User: What are the sequences?

Reply: The target, a bacterial flavodoxin-like fold domain-containing protein: MNILVVFAHPNYNQSIINRRFVEEIKKICAIDFHPLNELYPDGKIDIPFEKNALLRADRVVFQFPLHWYNVTPILKKYVENVLEHGFAYGLDGDKLKGKEFLTAVTVGGPEEAYSRSSANSFTMDDFIKPFEQTAMLTGMNFRKTYAVYNALTLGRENNESKLAQLAKEFIHHITDPYLDPSMKRNVS

The starting nanobody, numbered sequentially along its chain: EVQLVESGGGLVQPGGSLRLSCAASGVTFRVYGEGWFRQAPGKGREFVATHFSSDTSGRTNYADSVKGRFTISRDNAGNSVYLQMNSLRAEDTAVYYCLFYIYRDGPNGFSFLYWGQGTQVTVSS

A model of the two together, with the target as the first chain:
């Protein structure tokens, strides 16, 4: 399974968690890692290059910090420029159909802040709905989001044992074939 | 494994010049792009210059703060990238990191961004 990670963190080298996740991605031979901010510092996306990566991928992961409850600017530009009519949707726009799609997000606050009984009136699932709708429009199969909460606290603590465990969980999630509900685990 | 080693940093007076070099080893895949970022104390890494040679033809980009003063170049035969820095200013003081973006198509295809260890440039009178 080929996995495309479209990574859109404006300064991941200052993020202890995201740096650790990127180090683990590096170890996986079947991951195409596209750090958009470093690849396109002028915001001019290489559309043929990105379309080819999408065509090769079986699973597409958008990895970003949830800034102002949404994507970072370069990721929005990626969606606007790369997921265009005649490729991702519309007439003859069936090129992403059947691929798996998920988000991997980091947030500064605790998980409790993303419940209906919290300071935020909406859950994490609510904030992810635009991506689920994007998957429906493009014919991709939306899969369960991976979310890391308390990113600010985890960054300040910088505990290698915790970071290593989170990185293992992250890799396990984005590579898990059983995110597809039609897949069955081997049972004897 | 891909390893990047920067050199050519140092202490220079305002208005001076330096040439940074970055040598890549262990490159067994296509190189789709190379560049330089820099990091001043307490700040994130910021874009300086990139050159991408993807299927859409090469594109060279410079940060506005260095345009006309810095020039990125590459050794066509080797895996080395250079940054010629002229008319240096105090605000150019930073650790300079080279990067390479390596790409491979096909079964077990992957891509990844590799950073060097950094070289210090200090512009002070």
């Amino acid at each position: 399974m080929n996995i495309l990670v479209v990574f859109a963190h404006p300064n991941y080298n200052q993020s202890i968690i995201n740096r650790r996740f990127v180090e683990e991605i590096k170890k996986i031979c079947a991951i195409d890692f596209h750090p958009l901010n470093e690849l396109y510092p002028d915001g001019k996306i290489d559309i043929p290059f990105e379309k080819n990566a999408l065509l090769r991928a079986d699973r597409v992961v958008f990895q970003f910090p949830l800034h102002w409850y949404n994507v970072t600017p370069i990721l929005k530009k990626y969606v606007e420029n790369v997921l265009e009519h005649g490729f991702a949707y519309g007439l003859d726009g069936d090129k992403l159909k059947g691929k798996e799609f998920l988000t991997a997000v980091t947030v500064g606050g605790p998980e409790e802040a993303y419940s209906r009984s919290s300071a935020n009136s909406f859950t994490m699932d609510d904030f992810i709905k635009p991506f689920e709708q994007t998957a429906m429009l493009t014919g991709m199969n939306f899969r369960k989001t991976y979310a890391v909460y308390n990113a600010l606290t985890l960054g300040r603590e910088n505990n290698e044992s915790k970071l290593a465990q989170l990185a293992k969980e992250f890799i396990h999630h984005i590579t898990d074939p059983y995110l597809d509900p039609s897949m069955k685990r081997n049972v004897s | 494994e891909v390893q990047l080693v920067e050199s050519g940093g140092g202490l220079v007076q305002p208005g001076g010049s330096l040439r940074l070099s970055c040598a890549a080893s262990g490159v067994t895949f296509r190189v789709y792009g190379e560049g330089w970022f820099r990091q001043a104390p307490g700040k994130g890494r910021e874009f300086v210059a990139t050159h991408f040679s993807s299927d859409t033809s090469g594109r060279t980009n410079y940060a506005d703060s260095v345009k006309g003063r810095f020039t990125i170049s590459r050794d066509n035969a080797g895996n080395s990238v250079y940054l010629q820095m002229n008319s240096l200013r105090a605000e150019d003081t930073a650790v300079y990191y080279c990067l390479f973006y390596i790409y491979r198509d096909g079964p077990n295809g992957f891509s990844f961004l590799y950073w060097g260890q950094g070289t210090q440039v200090t512009v002070s009178s």

User: Where is the site?

Reply: It spans the target's Ile31–Pro35 stretch, largely strand, with helical residues such as Val22, Phe49 and Arg56 and a loop bearing Asp42 and Asp46. All structures and binding changes here are computed, and no measurement confirms them.

User: How does Y32T+R59K+L113T fare?

Reply: It is a far poorer predicted binder, with no reliable pose. In the starting design, our incumbent, CDR1 Tyr32 rests on target Phe49, CDR2 Arg59 pairs with target Asp42, and CDR3 Leu113 lies against target Pro35 and Glu38. The smaller threonines may leave gaps.

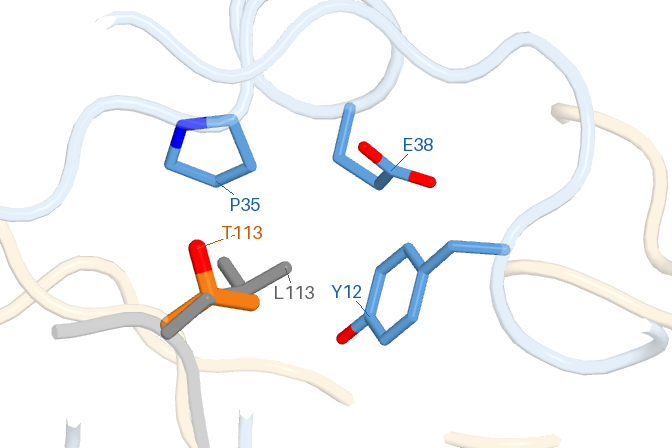
L113T overlaid on the earlier pose near target Tyr12, Pro35 and Glu38, with the old side chain gray, the new orange and the target blue. Only one of the repeated predictions is pictured each time, with dashes for its possible hydrogen bonds; the text counts only contacts that most of the models share.

User: What about Y103G+N108W in CDR3?

Reply: Also a far poorer predicted binder, without a dependable placement. Glycine removes the ring covering target Phe49, while tryptophan adds bulk where Asn108 only grazes target Asn2.

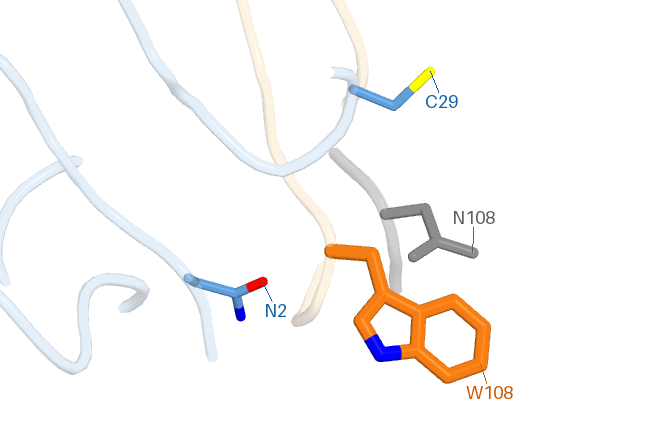
N108W near target Asn2 and Cys29.

User: And Y101F+Y103R?

Reply: This candidate is a much poorer predicted binder, and its position is uncertain. CDR3 Tyr101 hydrogen-bonds to target His34 and the Phe33 backbone, which phenylalanine's side chain cannot do. Arginine simultaneously replaces the ring against target Phe49.

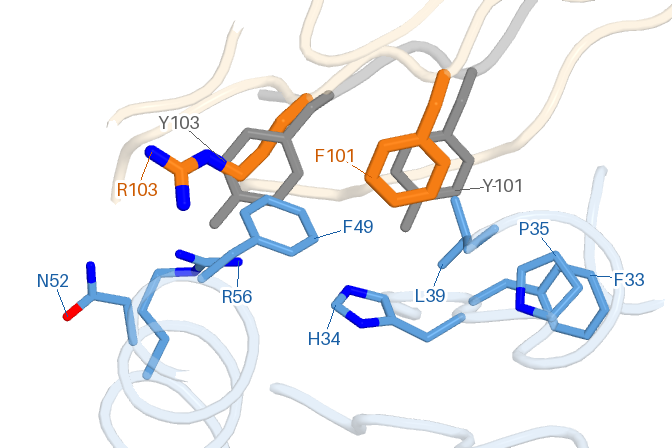
Y101F+Y103R near target Phe33, His34 and Phe49.

User: T50N+D55S+Y103E?

Reply: A far poorer predicted binder, with no trustworthy pose. In CDR2, Thr50 only brushes target Pro41 and Asp55 has no lasting contact. Glu103 trades an aromatic ring for negative charge, possibly unwelcome near target Asp32.

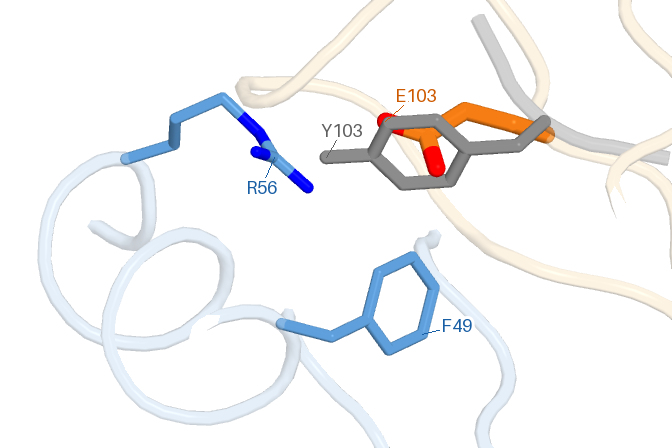
Y103E overlaid on the earlier pose near target Phe49 and Arg56.

User: What does T56S+Y103R+G109I do?

Reply: It gives a far better predicted binder, the new incumbent. Arg103 still touches target Phe49 and adds a salt bridge to Asp32 and a hydrogen bond to His34, despite the like charge of nearby Arg56. Where Gly109 hardly touched, isoleucine lies against target Asp32 and Arg56, its backbone bonding to Asn2. CDR2 position 56 stays out of contact. The CDR3 replacements plausibly drive the gain, though neither is isolated.

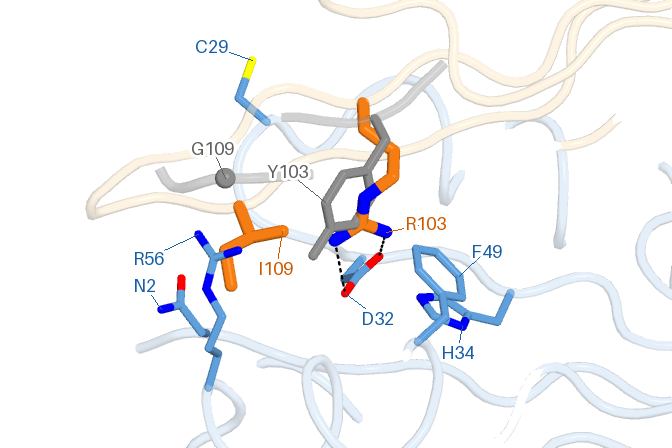
G109I+Y103R near target Asn2, Asp32, His34, Phe49 and Arg56.

User: Next, I109N+S111K?

Reply: The result is a far poorer predicted binder that finds no convincing pose. CDR3 Ser111 pairs backbones with target Ile31 and Phe33, and its hydroxyl bonds to Asp32 and the Phe33 backbone. Lysine may not fit there, and Asn109 gives up isoleucine's hydrophobic surface.

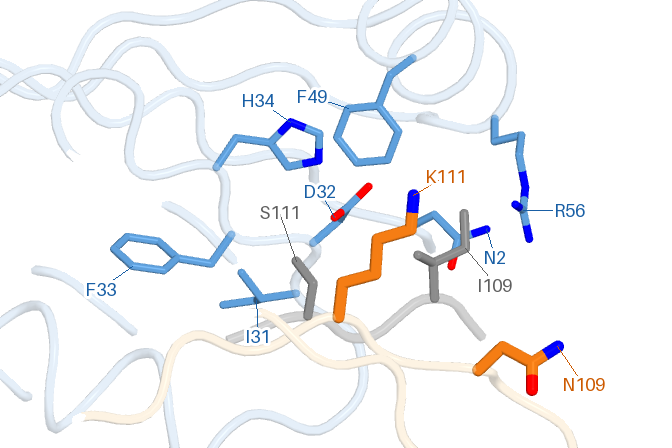
S111K+I109N overlaid on the earlier pose near target Ile31, Asp32 and Phe33.

User: How about Y32I+I109G?

Reply: It is a much poorer predicted binder. Ile32 keeps contact with target Phe49 but lacks the incumbent tyrosine's hydrogen bond to Asp46. Restoring Gly109 forfeits the contacts with target Asn2, Asp32 and Arg56, and binder Asp105 loses its salt bridge to Arg56. Arg103 apparently cannot offset these losses.

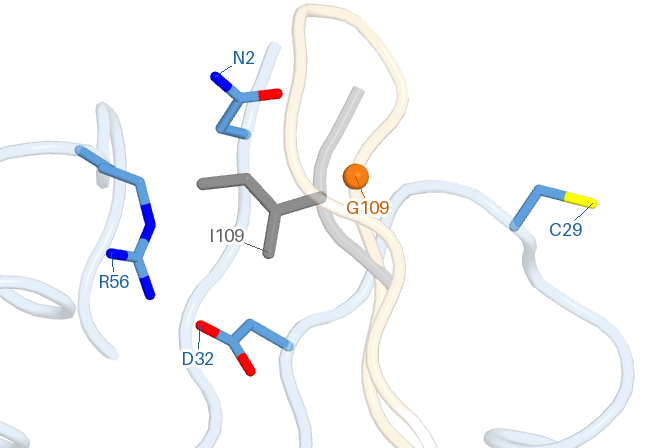
I109G near target Asn2, Asp32 and Arg56.

User: S54D+I109V+S111N?

Reply: Again a far poorer predicted binder, its pose unresolved. CDR2 Ser54 hydrogen-bonds to target Asp46, which an aspartate would probably repel. Valine shortens the side chain against target Asp32 and Arg56, and Asn111 may crowd the strand pairing.

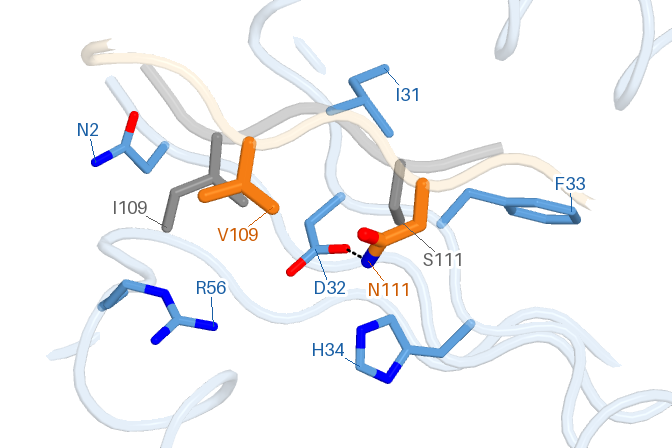
I109V+S111N near target Asp32, Phe33 and Arg56.

User: What happens with Y101F+D105N?

Reply: These make a far poorer predicted binder. Phe101 retains contact with target Pro35 and Leu39 and reaches Phe49, but loses the hydrogen bond to the Phe33 backbone. Neutral Asn105, in CDR3, drops the salt bridge to target Arg56. Similar shape seems insufficient here.

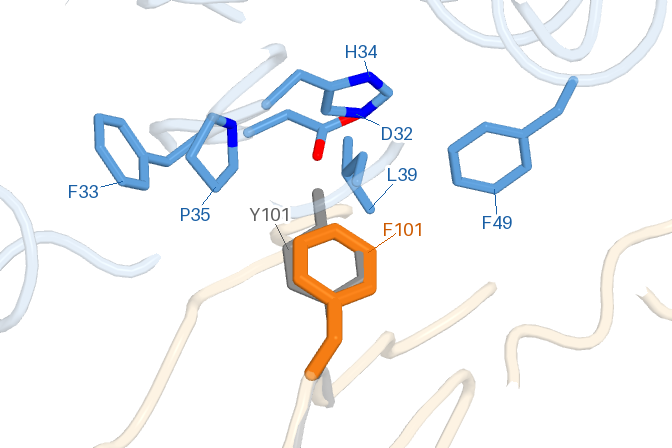
Y101F near target Phe33, Pro35, Leu39 and Phe49.

User: And T50V+R104Y+F112K?

Reply: A far poorer predicted binder, lacking a credible pose. CDR3 Phe112 nestles among target Val22, Ile25, Lys26 and Phe33, a largely nonpolar patch likely to disfavor lysine. The candidate also replaces Arg104, which bonds to the target's Cys29 backbone, and the marginally involved Thr50.

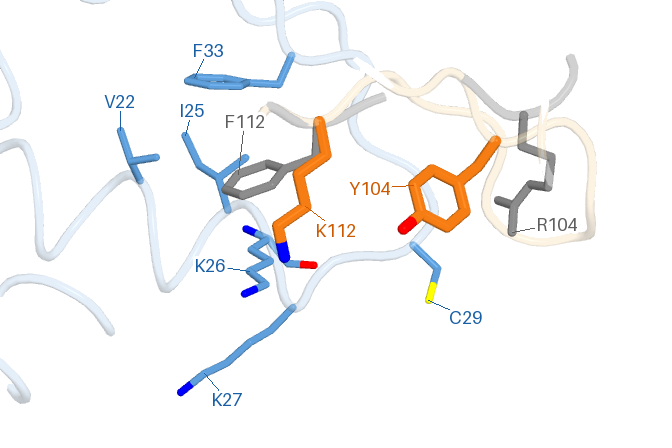
F112K+R104Y overlaid on the earlier pose near target Val22, Ile25, Cys29 and Phe33.

User: S111Q+F112W?

Reply: This too is a much poorer predicted binder, with uncertain placement. Both side chains grow where serine and phenylalanine sit against the target strand around Phe33, so crowding is a plausible cause.

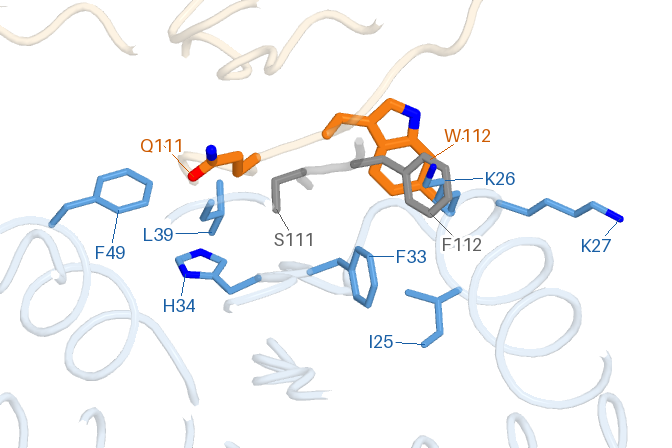
F112W+S111Q near target Ile25, Lys26 and Phe33.

User: What comes of G33L+S57I?

Reply: A better predicted binder, which becomes the incumbent. Neither position held a steady contact before. Now CDR1 Leu33 meets target Leu39, a hydrophobic match, and CDR2 Ile57 leans on target Asp46, which binder Phe52 and Ser56 also engage. These gains seem to outweigh lost CDR3 bonds, including Asp105's salt bridge.

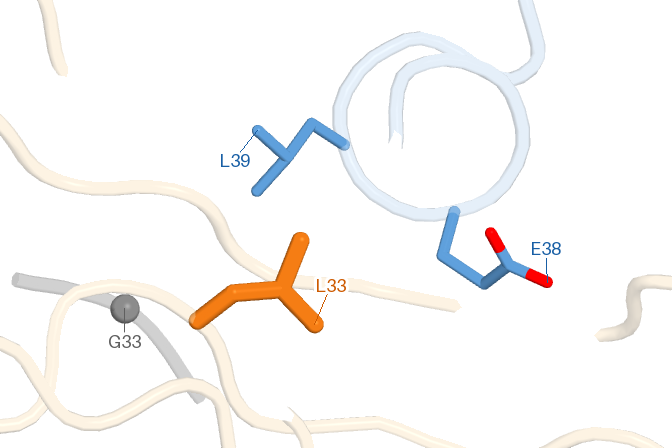
G33L near target Glu38 and Leu39.

User: Y101N+D105S?

Reply: That is a far poorer predicted binder. Asn101 only skims target Phe33, Pro35 and Leu39, losing tyrosine's ring contacts and hydrogen bond, probably through insufficient reach. Ser105 lacks Asp105's remaining backbone bond to target Arg56.

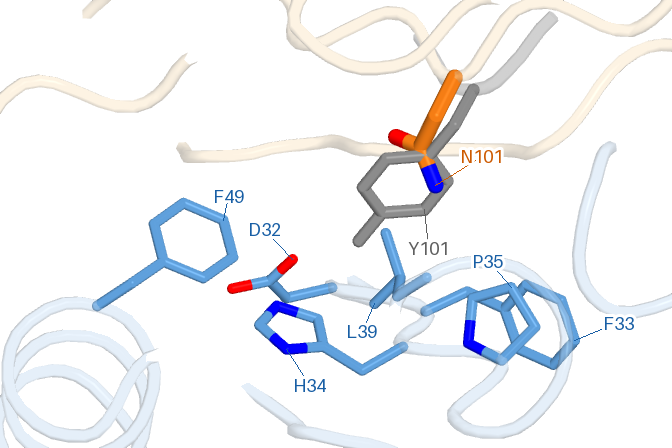
Y101N near target Phe33, Pro35 and Leu39.

User: How does Y32R+D105Y compare?

Reply: It is a comparable predicted binder, so the incumbent stays. Arg32 lets go of target Phe49, while Tyr105 lies against target Arg56 in place of the backbone bond. Gains in CDR3 may balance losses in CDR1 and CDR2.

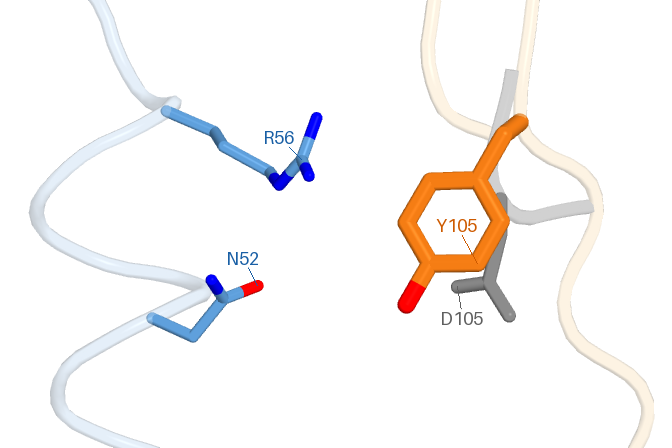
D105Y near target Asn52 and Arg56.

User: And F52R+Y101L?

Reply: This candidate is a poorer predicted binder. CDR2 Phe52 spans target Leu39, Asp46 and Phe49, whereas arginine bonds to the Leu39 backbone and touches Tyr40. Leu101 keeps target Pro35 and Leu39 but loses Phe33, suggesting that hydrophobicity only partly substitutes for tyrosine.

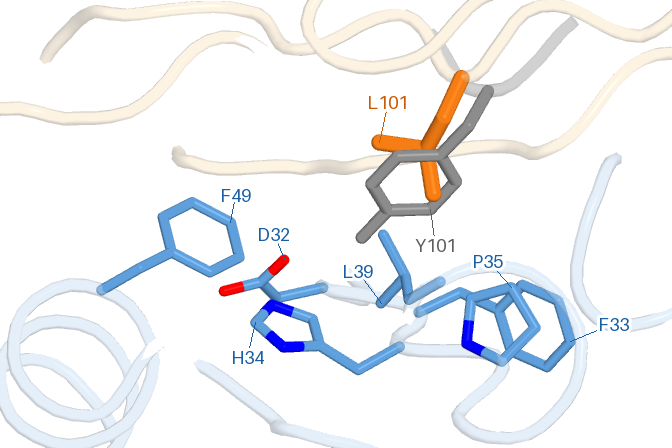
Y101L near target Phe33, Pro35 and Leu39.

User: R59P+S111A?

Reply: A poorer predicted binder. Proline abolishes the salt bridge to target Asp42, and neighboring CDR2 contacts with Asp46 disappear. Ala111 still pairs with the target backbone, perhaps because it is small, but lacks serine's hydroxyl bonds.

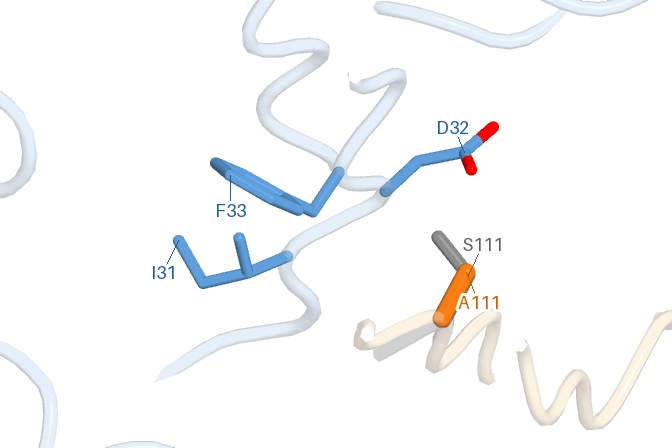
S111A near target Ile31, Asp32 and Phe33.

User: What about E34M+N108R?

Reply: It is a better predicted binder and takes over as incumbent. CDR1 position 34 has no steady contact before or after, and Arg108 merely grazes target Asn2 and Ala30, much as asparagine grazed Asn2. Binder Phe110 gains contact with target Cys29, and Phe112 and Tyr114 with Lys26, but the replaced residues' own contacts do not explain the improvement.

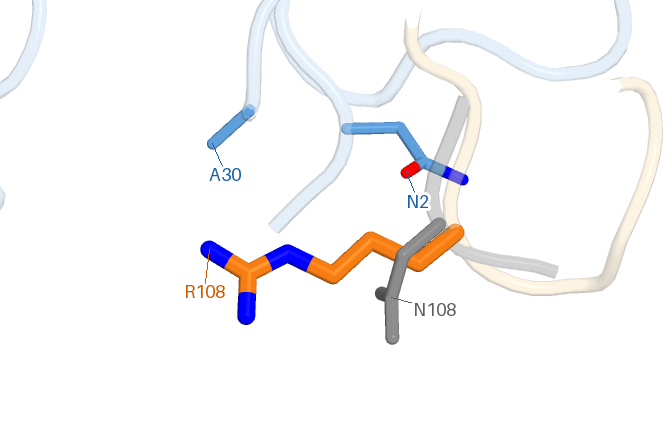
N108R near target Asn2 and Ala30.

User: Which design is best overall?

Reply: The one carrying G33L+E34M+T56S+S57I+Y103R+N108R+G109I, a far better predicted binder than the start, with a confidently modelled interface: EVQLVESGGGLVQPGGSLRLSCAASGVTFRVYLMGWFRQAPGKGREFVATHFSSDSIGRTNYADSVKGRFTISRDNAGNSVYLQMNSLRAEDTAVYYCLFYIRRDGPRIFSFLYWGQGTQVTVSS

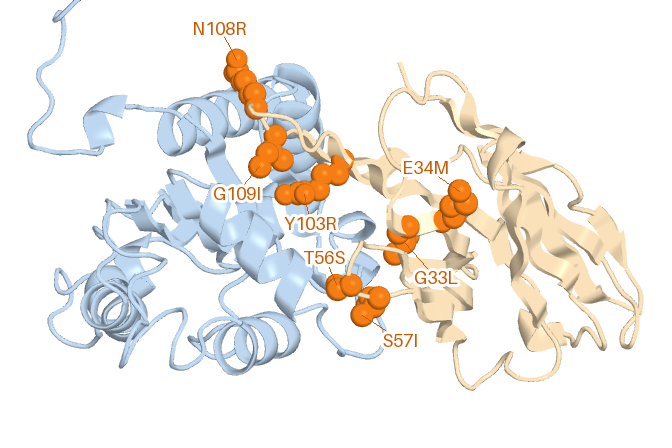
The final complex, target pale blue and binder pale orange, with side chains that differ from the start as orange spheres.

User: What does this target want from a binder?

Reply: The predictions favor a CDR3 laid along the target strand. Small, hydroxyl-bearing Ser111 pairs with it, Tyr101 supplies a ring and a hydrogen bond at target Phe33, and Phe112 covers the patch around target Val22 and Ile25. Arg103 and Ile109 converge on target Asp32.

Beside CDR3, they favor hydrophobic Leu33 and Phe52 against target Leu39, Ser54, Ser56 and Ile57 around target Asp46, and positive Arg59 opposite target Asp42.

They disfavor replacing Tyr101, enlarging Ser111, adding charge or bulk at 112, shrinking Ile109, and placing acids at 54 or 103. Because the replacements all come in groups, these individual preferences remain inferences.